Residue replacements in a nanobody designed against an Acinetobacter HTH protein

The target is a DNA-binding HTH domain-containing protein from Acinetobacter: MAQKVATPLIQVDPAVFTRFIQENDGAVRGLLLSQLEDILIQGCMAVYGNNQTRIAEALGVNRGTLRTRMKELGYIGL

The starting nanobody, numbered sequentially along its chain, is: QVQLQESGGGLVQAGGSLRLSCAASGSVSSTGARGWYRQAPGKQREFVAISKEIVTVYAGSVKGRFTISRDNAKNTVYLQMNSLEPEDTAVYYCNVVSRGENYWGQGTQVTVSA

Co-folded model of the target and the binder:
Amino acid sequence: MAQKVATPLIQVDPAVFTRFIQENDGAVRGLLLSQLEDILIQGCMAVYGNNQTRIAEALGVNRGTLRTRMKELGYIGL
Amino acid sequence: QVQLQESGGGLVQAGGSLRLSCAASGSVSSTGARGWYRQAPGKQREFVAISKEIVTVYAGSVKGRFTISRDNAKNTVYLQMNSLEPEDTAVYYCNVVSRGENYWGQGTQVTVSA
């Protein structure tokens, strides 16, 4: 059984967040979710290495979805 | 290839501050996610902080005391560590994933004395 780590805290500076919304009209959701997804994939790779099956399992997505996102985020080649 | 070089570690008294740096070179995106991890003697490597553009995630144990920041022009990520405690003693590693490969620095020792 893996040892539970302290609960992570997601932070965005309030002034930066306001500016981000203002400057990215029409794309806010996609851009912000992509940043979080990149962080999650990198975190999983730090823990599990380049094991896409384990990473997909940890993230709760199928391998095809993971592979598509990894290509879009630059983790693997097209 | 990617090369990561941590610096800024050292010996500090409890309550003190240190600023760690991690310079990245080679084929790595300047806007990619950058992480900090640490490993104390006899313990597993544990997550400290990670940042991508405007989103930052911290381990709960360092919330409010540590701040990650980055200088994209220098391809460098920083970890400002304030209010240091003896339990923060560890080797600190930076981490990046580039082209599907994990890259880790060699680590920088942080020692916090009571």

None of these binders has been made or tested, and all structures and binding effects are computed predictions.

In the first trial, the binder carrying G100P in CDR3 is predicted to match the starting design. The Gly100 backbone hydrogen-bonds to target Asn50 and Tyr75, whereas proline makes no lasting contact. New bonds from binder Lys63 and Arg99 to the target backbone may compensate. The starting sequence remains the working design.

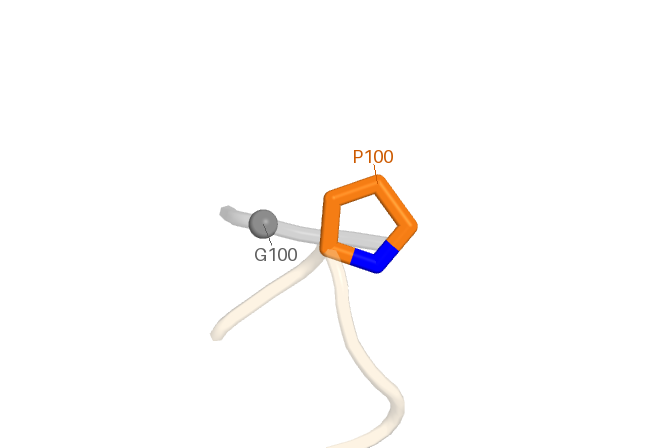
G100P, with the old binder laid onto the new pose and no target residue near enough to draw; close-ups show old side chains gray, new ones orange and target residues blue. The close-ups each come from a single predicted structure, whose polar contacts are dashed; some don't hold up in repeat predictions, and the text doesn't count them.

Predicted affinity decreases sharply following V55K in CDR2. Val55 rests against target Leu32, Gln35 and Ile39, and the lysine variant cannot be placed reliably on the target. Burying a charge against this largely nonpolar helix face is probably costly.

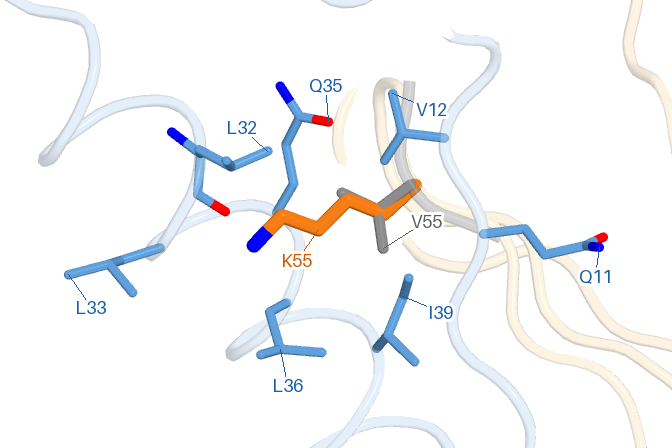
V55K, laid onto the earlier pose, among target Leu32, Gln35, Leu36 and Ile39.

E53S, also in CDR2, is expected to leave the binder holding the target far less tightly. Glu53 lies against target Gln35, and with serine no dependable binding arrangement emerges. Serine may be too short to keep that contact, although this hardly explains so large a loss.

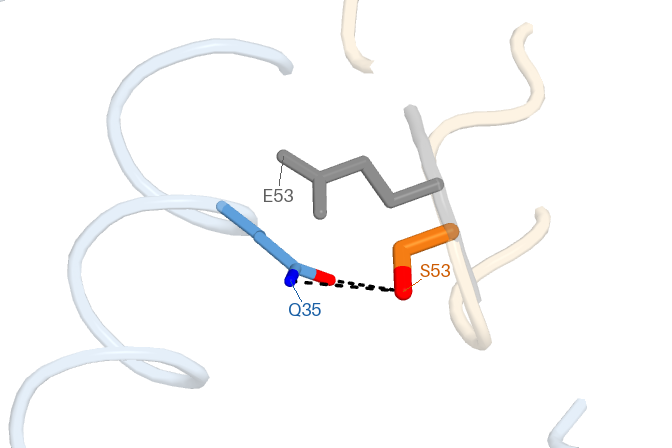
E53S beside target Gln35.

Relative to the working design, K52P with G100L makes the modelled interaction much weaker. Binder Lys52 lies along target Gln35 and Ile39 and forms a salt bridge with Asp38, while the variant has no well-defined complex. Proline removes the charge and may distort CDR2, but its effect cannot be separated from that of Leu100.

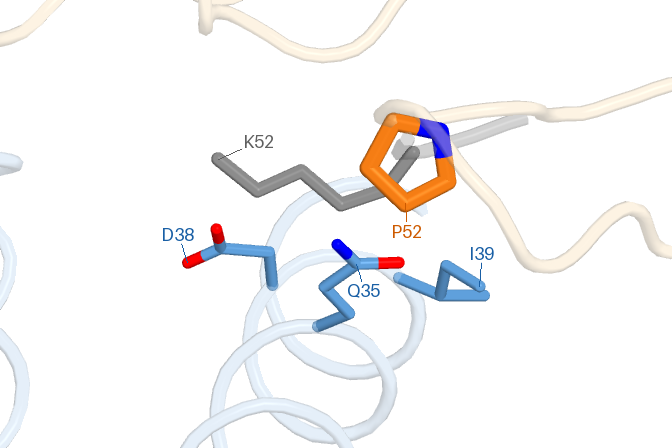
K52P beside target Gln35, Asp38 and Ile39.

The binder carrying K52W alone is predicted to underperform the working design by a wide margin. Its position on the target becomes uncertain. Tryptophan offers ample nonpolar surface but cannot pair with the charge of target Asp38, which suggests that this site needs the positive charge or slender shape of lysine.

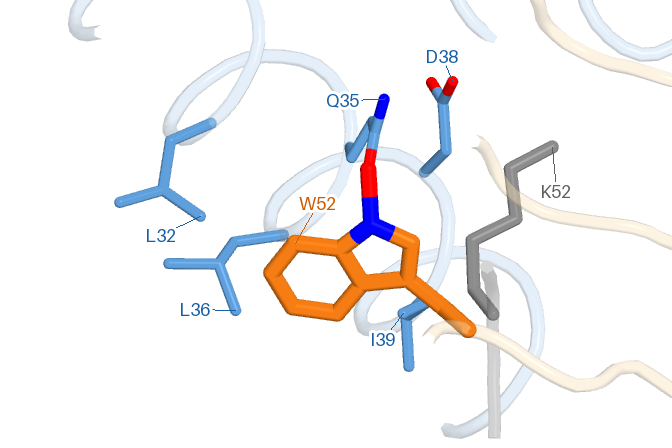
K52W among target Leu32, Gln35, Asp38 and Ile39.

Computed affinity decreases following V57P with G100A. Binder residue 57 trades target Ile39 for Tyr75, suggesting a shifted pose, and Ala100 lacks the backbone bonds that glycine makes. Binder Ile54 also loses contact with target Val12. Either replacement could be responsible, since both restrict the backbone.

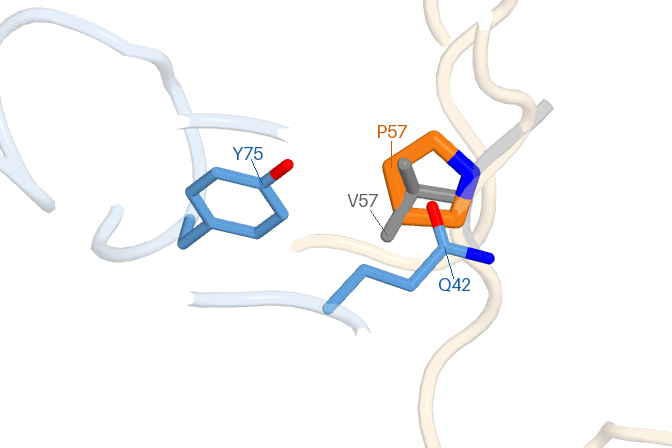
V57P near target Gln42 and Tyr75, with the old binder laid onto the new pose.

T56S in CDR2 is expected to make the binder bind more tightly. Like threonine, serine forms a backbone-to-backbone hydrogen bond with target Gln11. Nearby, binder Ile54 gains a similar bond with target Asp13, and binder Tyr58 shifts its packing from target Gln11 to Leu9. Removing the methyl group may let CDR2 pair more fully with the target strand. T56S enters the working design.

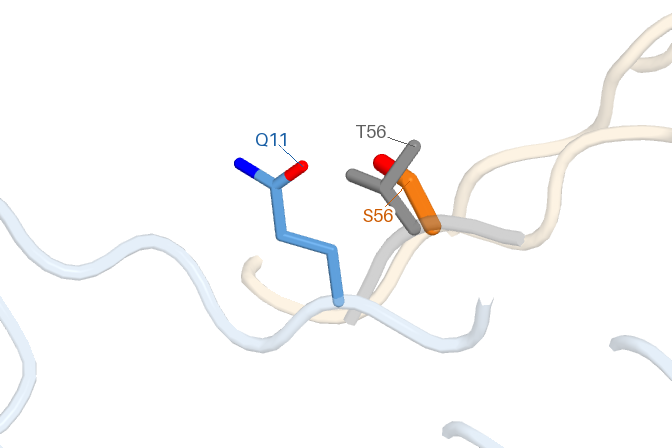
T56S beside target Gln11.

Against this updated design, V57E makes the predicted interaction much weaker. Val57 now sits against target Ile10 and Ile39, and the glutamate variant finds no reliable placement. A carboxylate between these isoleucines would probably shed water without gaining a polar partner.

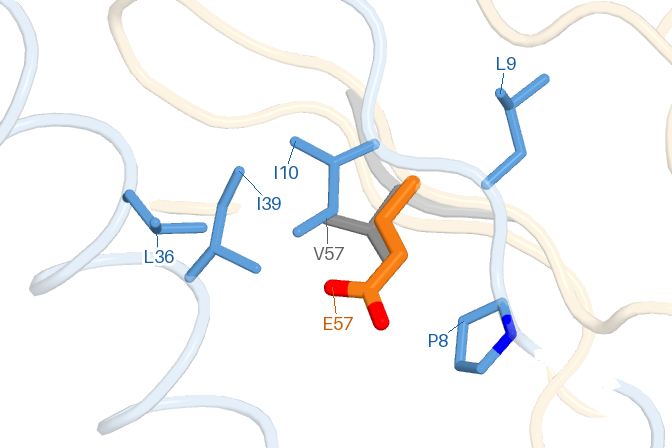
V57E, laid onto the earlier pose, near target Ile10, Leu36 and Ile39.

The binder carrying S51F and I54H falls far short of the working design in predicted binding. Ser51 only grazes target Ile39, but Ile54 occupies a hydrophobic patch formed by target Val12, Val16, Phe20 and Leu32. The variant yields no trustworthy complex. Histidine may be too polar for the patch, or phenylalanine too bulky for the loop.

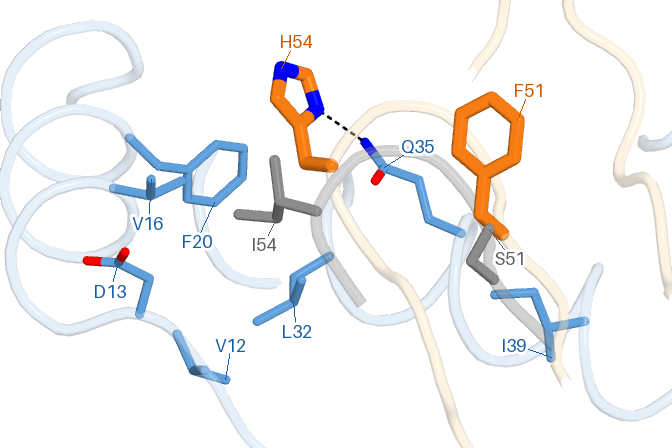
I54H and S51F with target Val12, Val16, Phe20, Leu32 and Ile39.

Predicted affinity increases following N102L in CDR3. Asn102 hydrogen-bonds to the backbone of target Met45, whereas leucine packs against both Met45 and Ala46. Covering this nonpolar part of the helix appears to be worth more than the polar bond. N102L joins T56S in the working design.

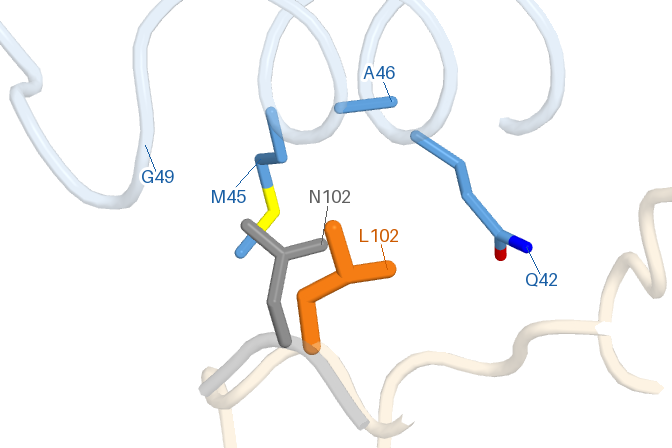
N102L beside target Gln42, Met45 and Ala46.

Together, A33Y in CDR1 and R99I in CDR3 are expected to loosen binding greatly. Ala33 touches target Ile39 and bonds through its backbone to Gln42, while tyrosine only packs against Gln42. Binder residue 99 goes from marginal contact to none that persists, and the bond between binder Ile54 and target Asp13 disappears. Crowding by the ring is plausible, though neither replacement is isolated.

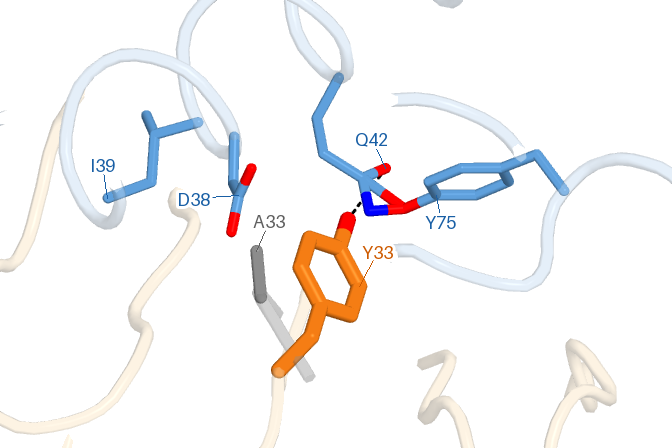
A33Y among target Asp38, Ile39, Gln42 and Tyr75.

G100H makes the modelled interaction neither stronger nor weaker. Histidine keeps the backbone bond to target Asn50, loses the one to Tyr75 and leans against Ile76. These changes may cancel, and the working design keeps glycine.

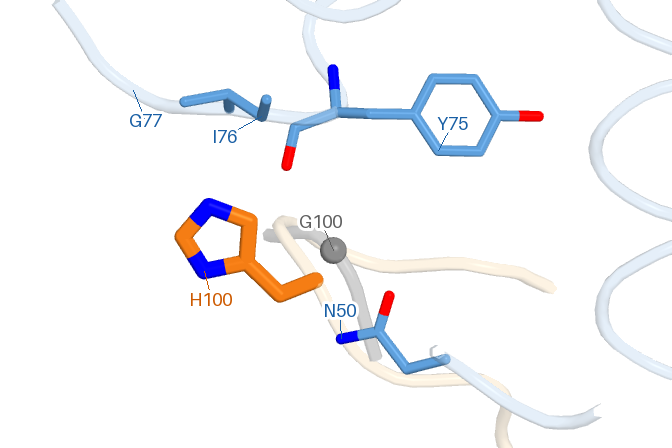
G100H near target Asn50, Tyr75 and Ile76.

The binder carrying S51T roughly equals the working design in computed binding. Both serine and threonine merely brush target Ile39, so the added methyl seems to offer little. Binder Ala33 loses contact with Ile39, and binder Asn95 loses its bond to target Gln42, at no evident cost. Serine is retained.

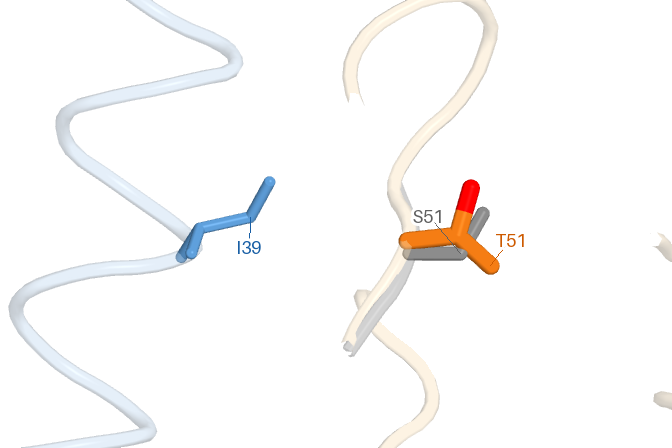
S51T beside target Ile39.

Predicted affinity is maintained following I50L in CDR2. Leucine contacts target Ile39 and Gln42 just as isoleucine does, although binder Asn95 again loses its bond to Gln42. The site apparently accepts either branching pattern at this size, and the working design keeps isoleucine.

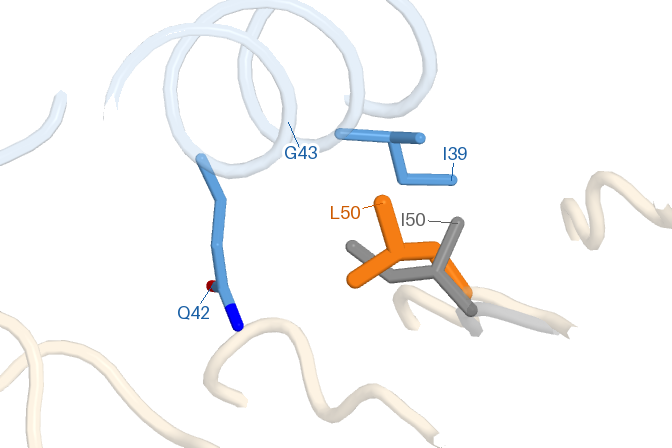
I50L beside target Ile39, Gln42 and Gly43.

V97H with E101I, both in CDR3, is expected to tighten binding. Val97 contacts target Gln42, Met45 and Tyr75, whereas histidine keeps only Tyr75. Glu101 skims target Met45 and Asn50, and isoleucine has no persistent partner. Elsewhere, binder Lys63 gains a bond to the backbone of target Thr7, while binder Asn95 loses a backbone bond with Gln42. Ring packing on Tyr75 or removal of a negative charge might help, but the contacts do not clearly explain the gain. Both replacements are carried forward.

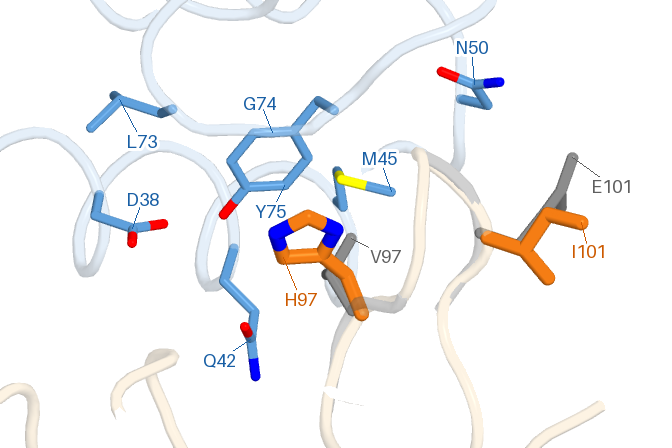
V97H and E101I with target Gln42, Met45, Asn50 and Tyr75.

Relative to the new working design, I54V leaves the predicted interaction about as strong. Valine keeps the backbone bonds to target Asp13 and Gln35 and still meets Val16 and Phe20, but no longer reaches Val12 or Leu32. Binder Val55 shifts from target Leu32 to Leu36. A smaller aliphatic residue seems adequate here, but it is not adopted.

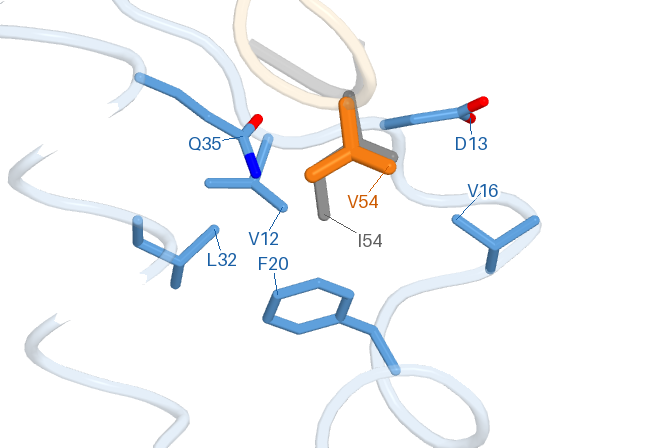
I54V among target Val12, Asp13, Val16, Phe20 and Leu32.

The binder carrying G35L in CDR1 and V57A is predicted to perform far below the working design. Leu35 presses on target Gln42, which glycine scarcely reaches, and Ala57 keeps target Ile10 but loses Ile39. Binder Ala33 and Ile50 also lose their interactions with Gln42. Added bulk at 35, reduced packing at 57 or both could account for the result.

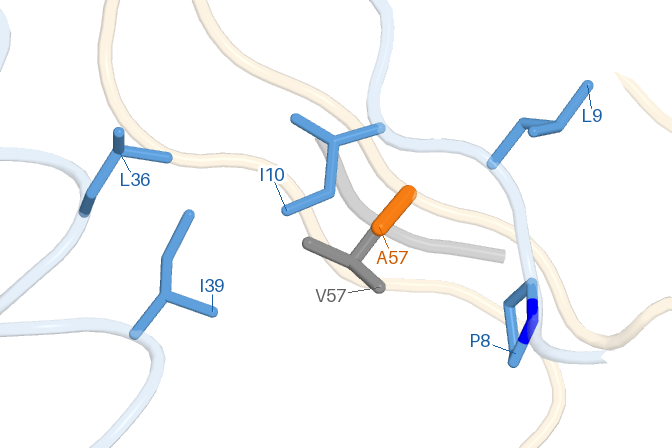
V57A near target Ile10, Leu36 and Ile39.

Computed affinity drops steeply following A33I with R99Y. Ile33 contacts target Asp38, Ile39 and Gln42 but lacks alanine's backbone bond to Gln42, and residue 99 remains peripheral. Binder Leu102 comes away from target Met45 and Ala46. As with tyrosine, a larger residue at 33 may push the helix away from other partners, although both trials also change position 99.

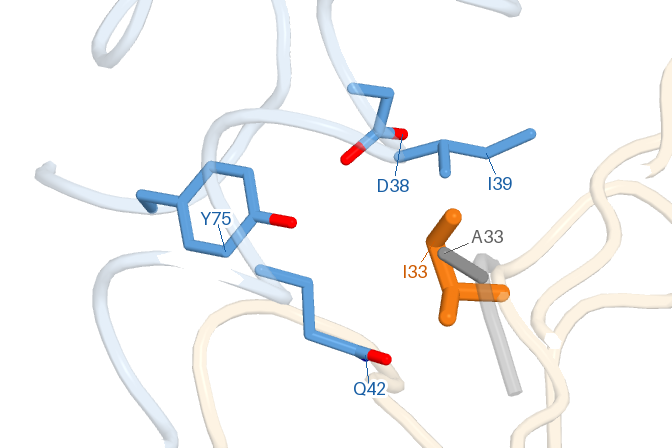
A33I among target Asp38, Ile39, Gln42 and Tyr75.

I50V is expected to leave the binder bound less tightly. Valine retains target Ile39 but no longer reaches Gln42, and binder Ala33 loses its contact with Ile39. Because leucine is tolerated here, side-chain size probably matters more than branching. Ile50 stays.

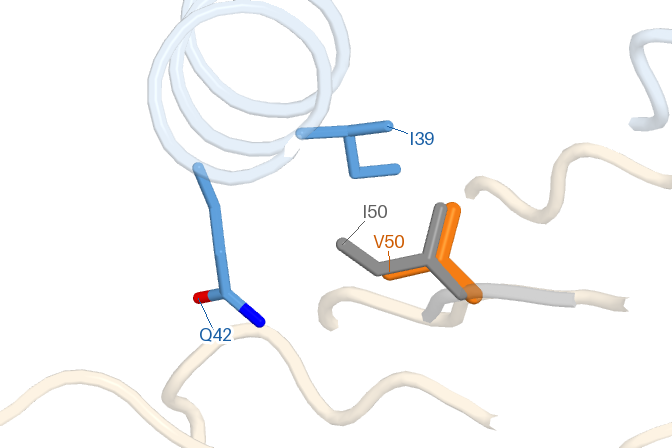
I50V beside target Ile39 and Gln42.

The best design overall carries T56S, V97H, E101I and N102L. It is predicted to bind far better than the starting design, and its interface is modelled with confidence. Its sequence is: QVQLQESGGGLVQAGGSLRLSCAASGSVSSTGARGWYRQAPGKQREFVAISKEIVSVYAGSVKGRFTISRDNAKNTVYLQMNSLEPEDTAVYYCNVHSRGILYWGQGTQVTVSA

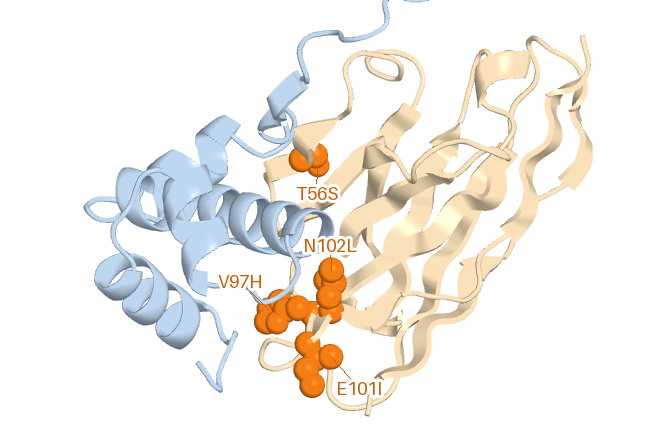
The final complex, with the target pale blue, the binder pale orange and the side chains that differ from the start as orange spheres.

The predictions favor a binder whose CDR2 both pairs with the target strand and covers the adjacent hydrophobic surface. The backbones of binder residues 54, 56 and 58 bond to target Asp13, Gln11 and Leu9, with serine preferred over threonine at 56. Aliphatic side chains supply the packing: isoleucine or leucine at 50, isoleucine or valine at 54, and valine at 55 and 57. Lysine is favored at 52, opposite target Asp38, and glutamate over serine at 53. In CDR3, the predictions favor leucine at 102 against target Met45 and Ala46, along with His97 and Ile101 as a pair, while position 100 tolerates proline or histidine.

The same predictions argue against charges at binder positions 55 and 57, loss of the salt bridge at 52 and a shorter side chain at 50. Bulky residues at 33, 35 and 51 and histidine at 54 also look unfavorable, although that evidence comes only from paired replacements.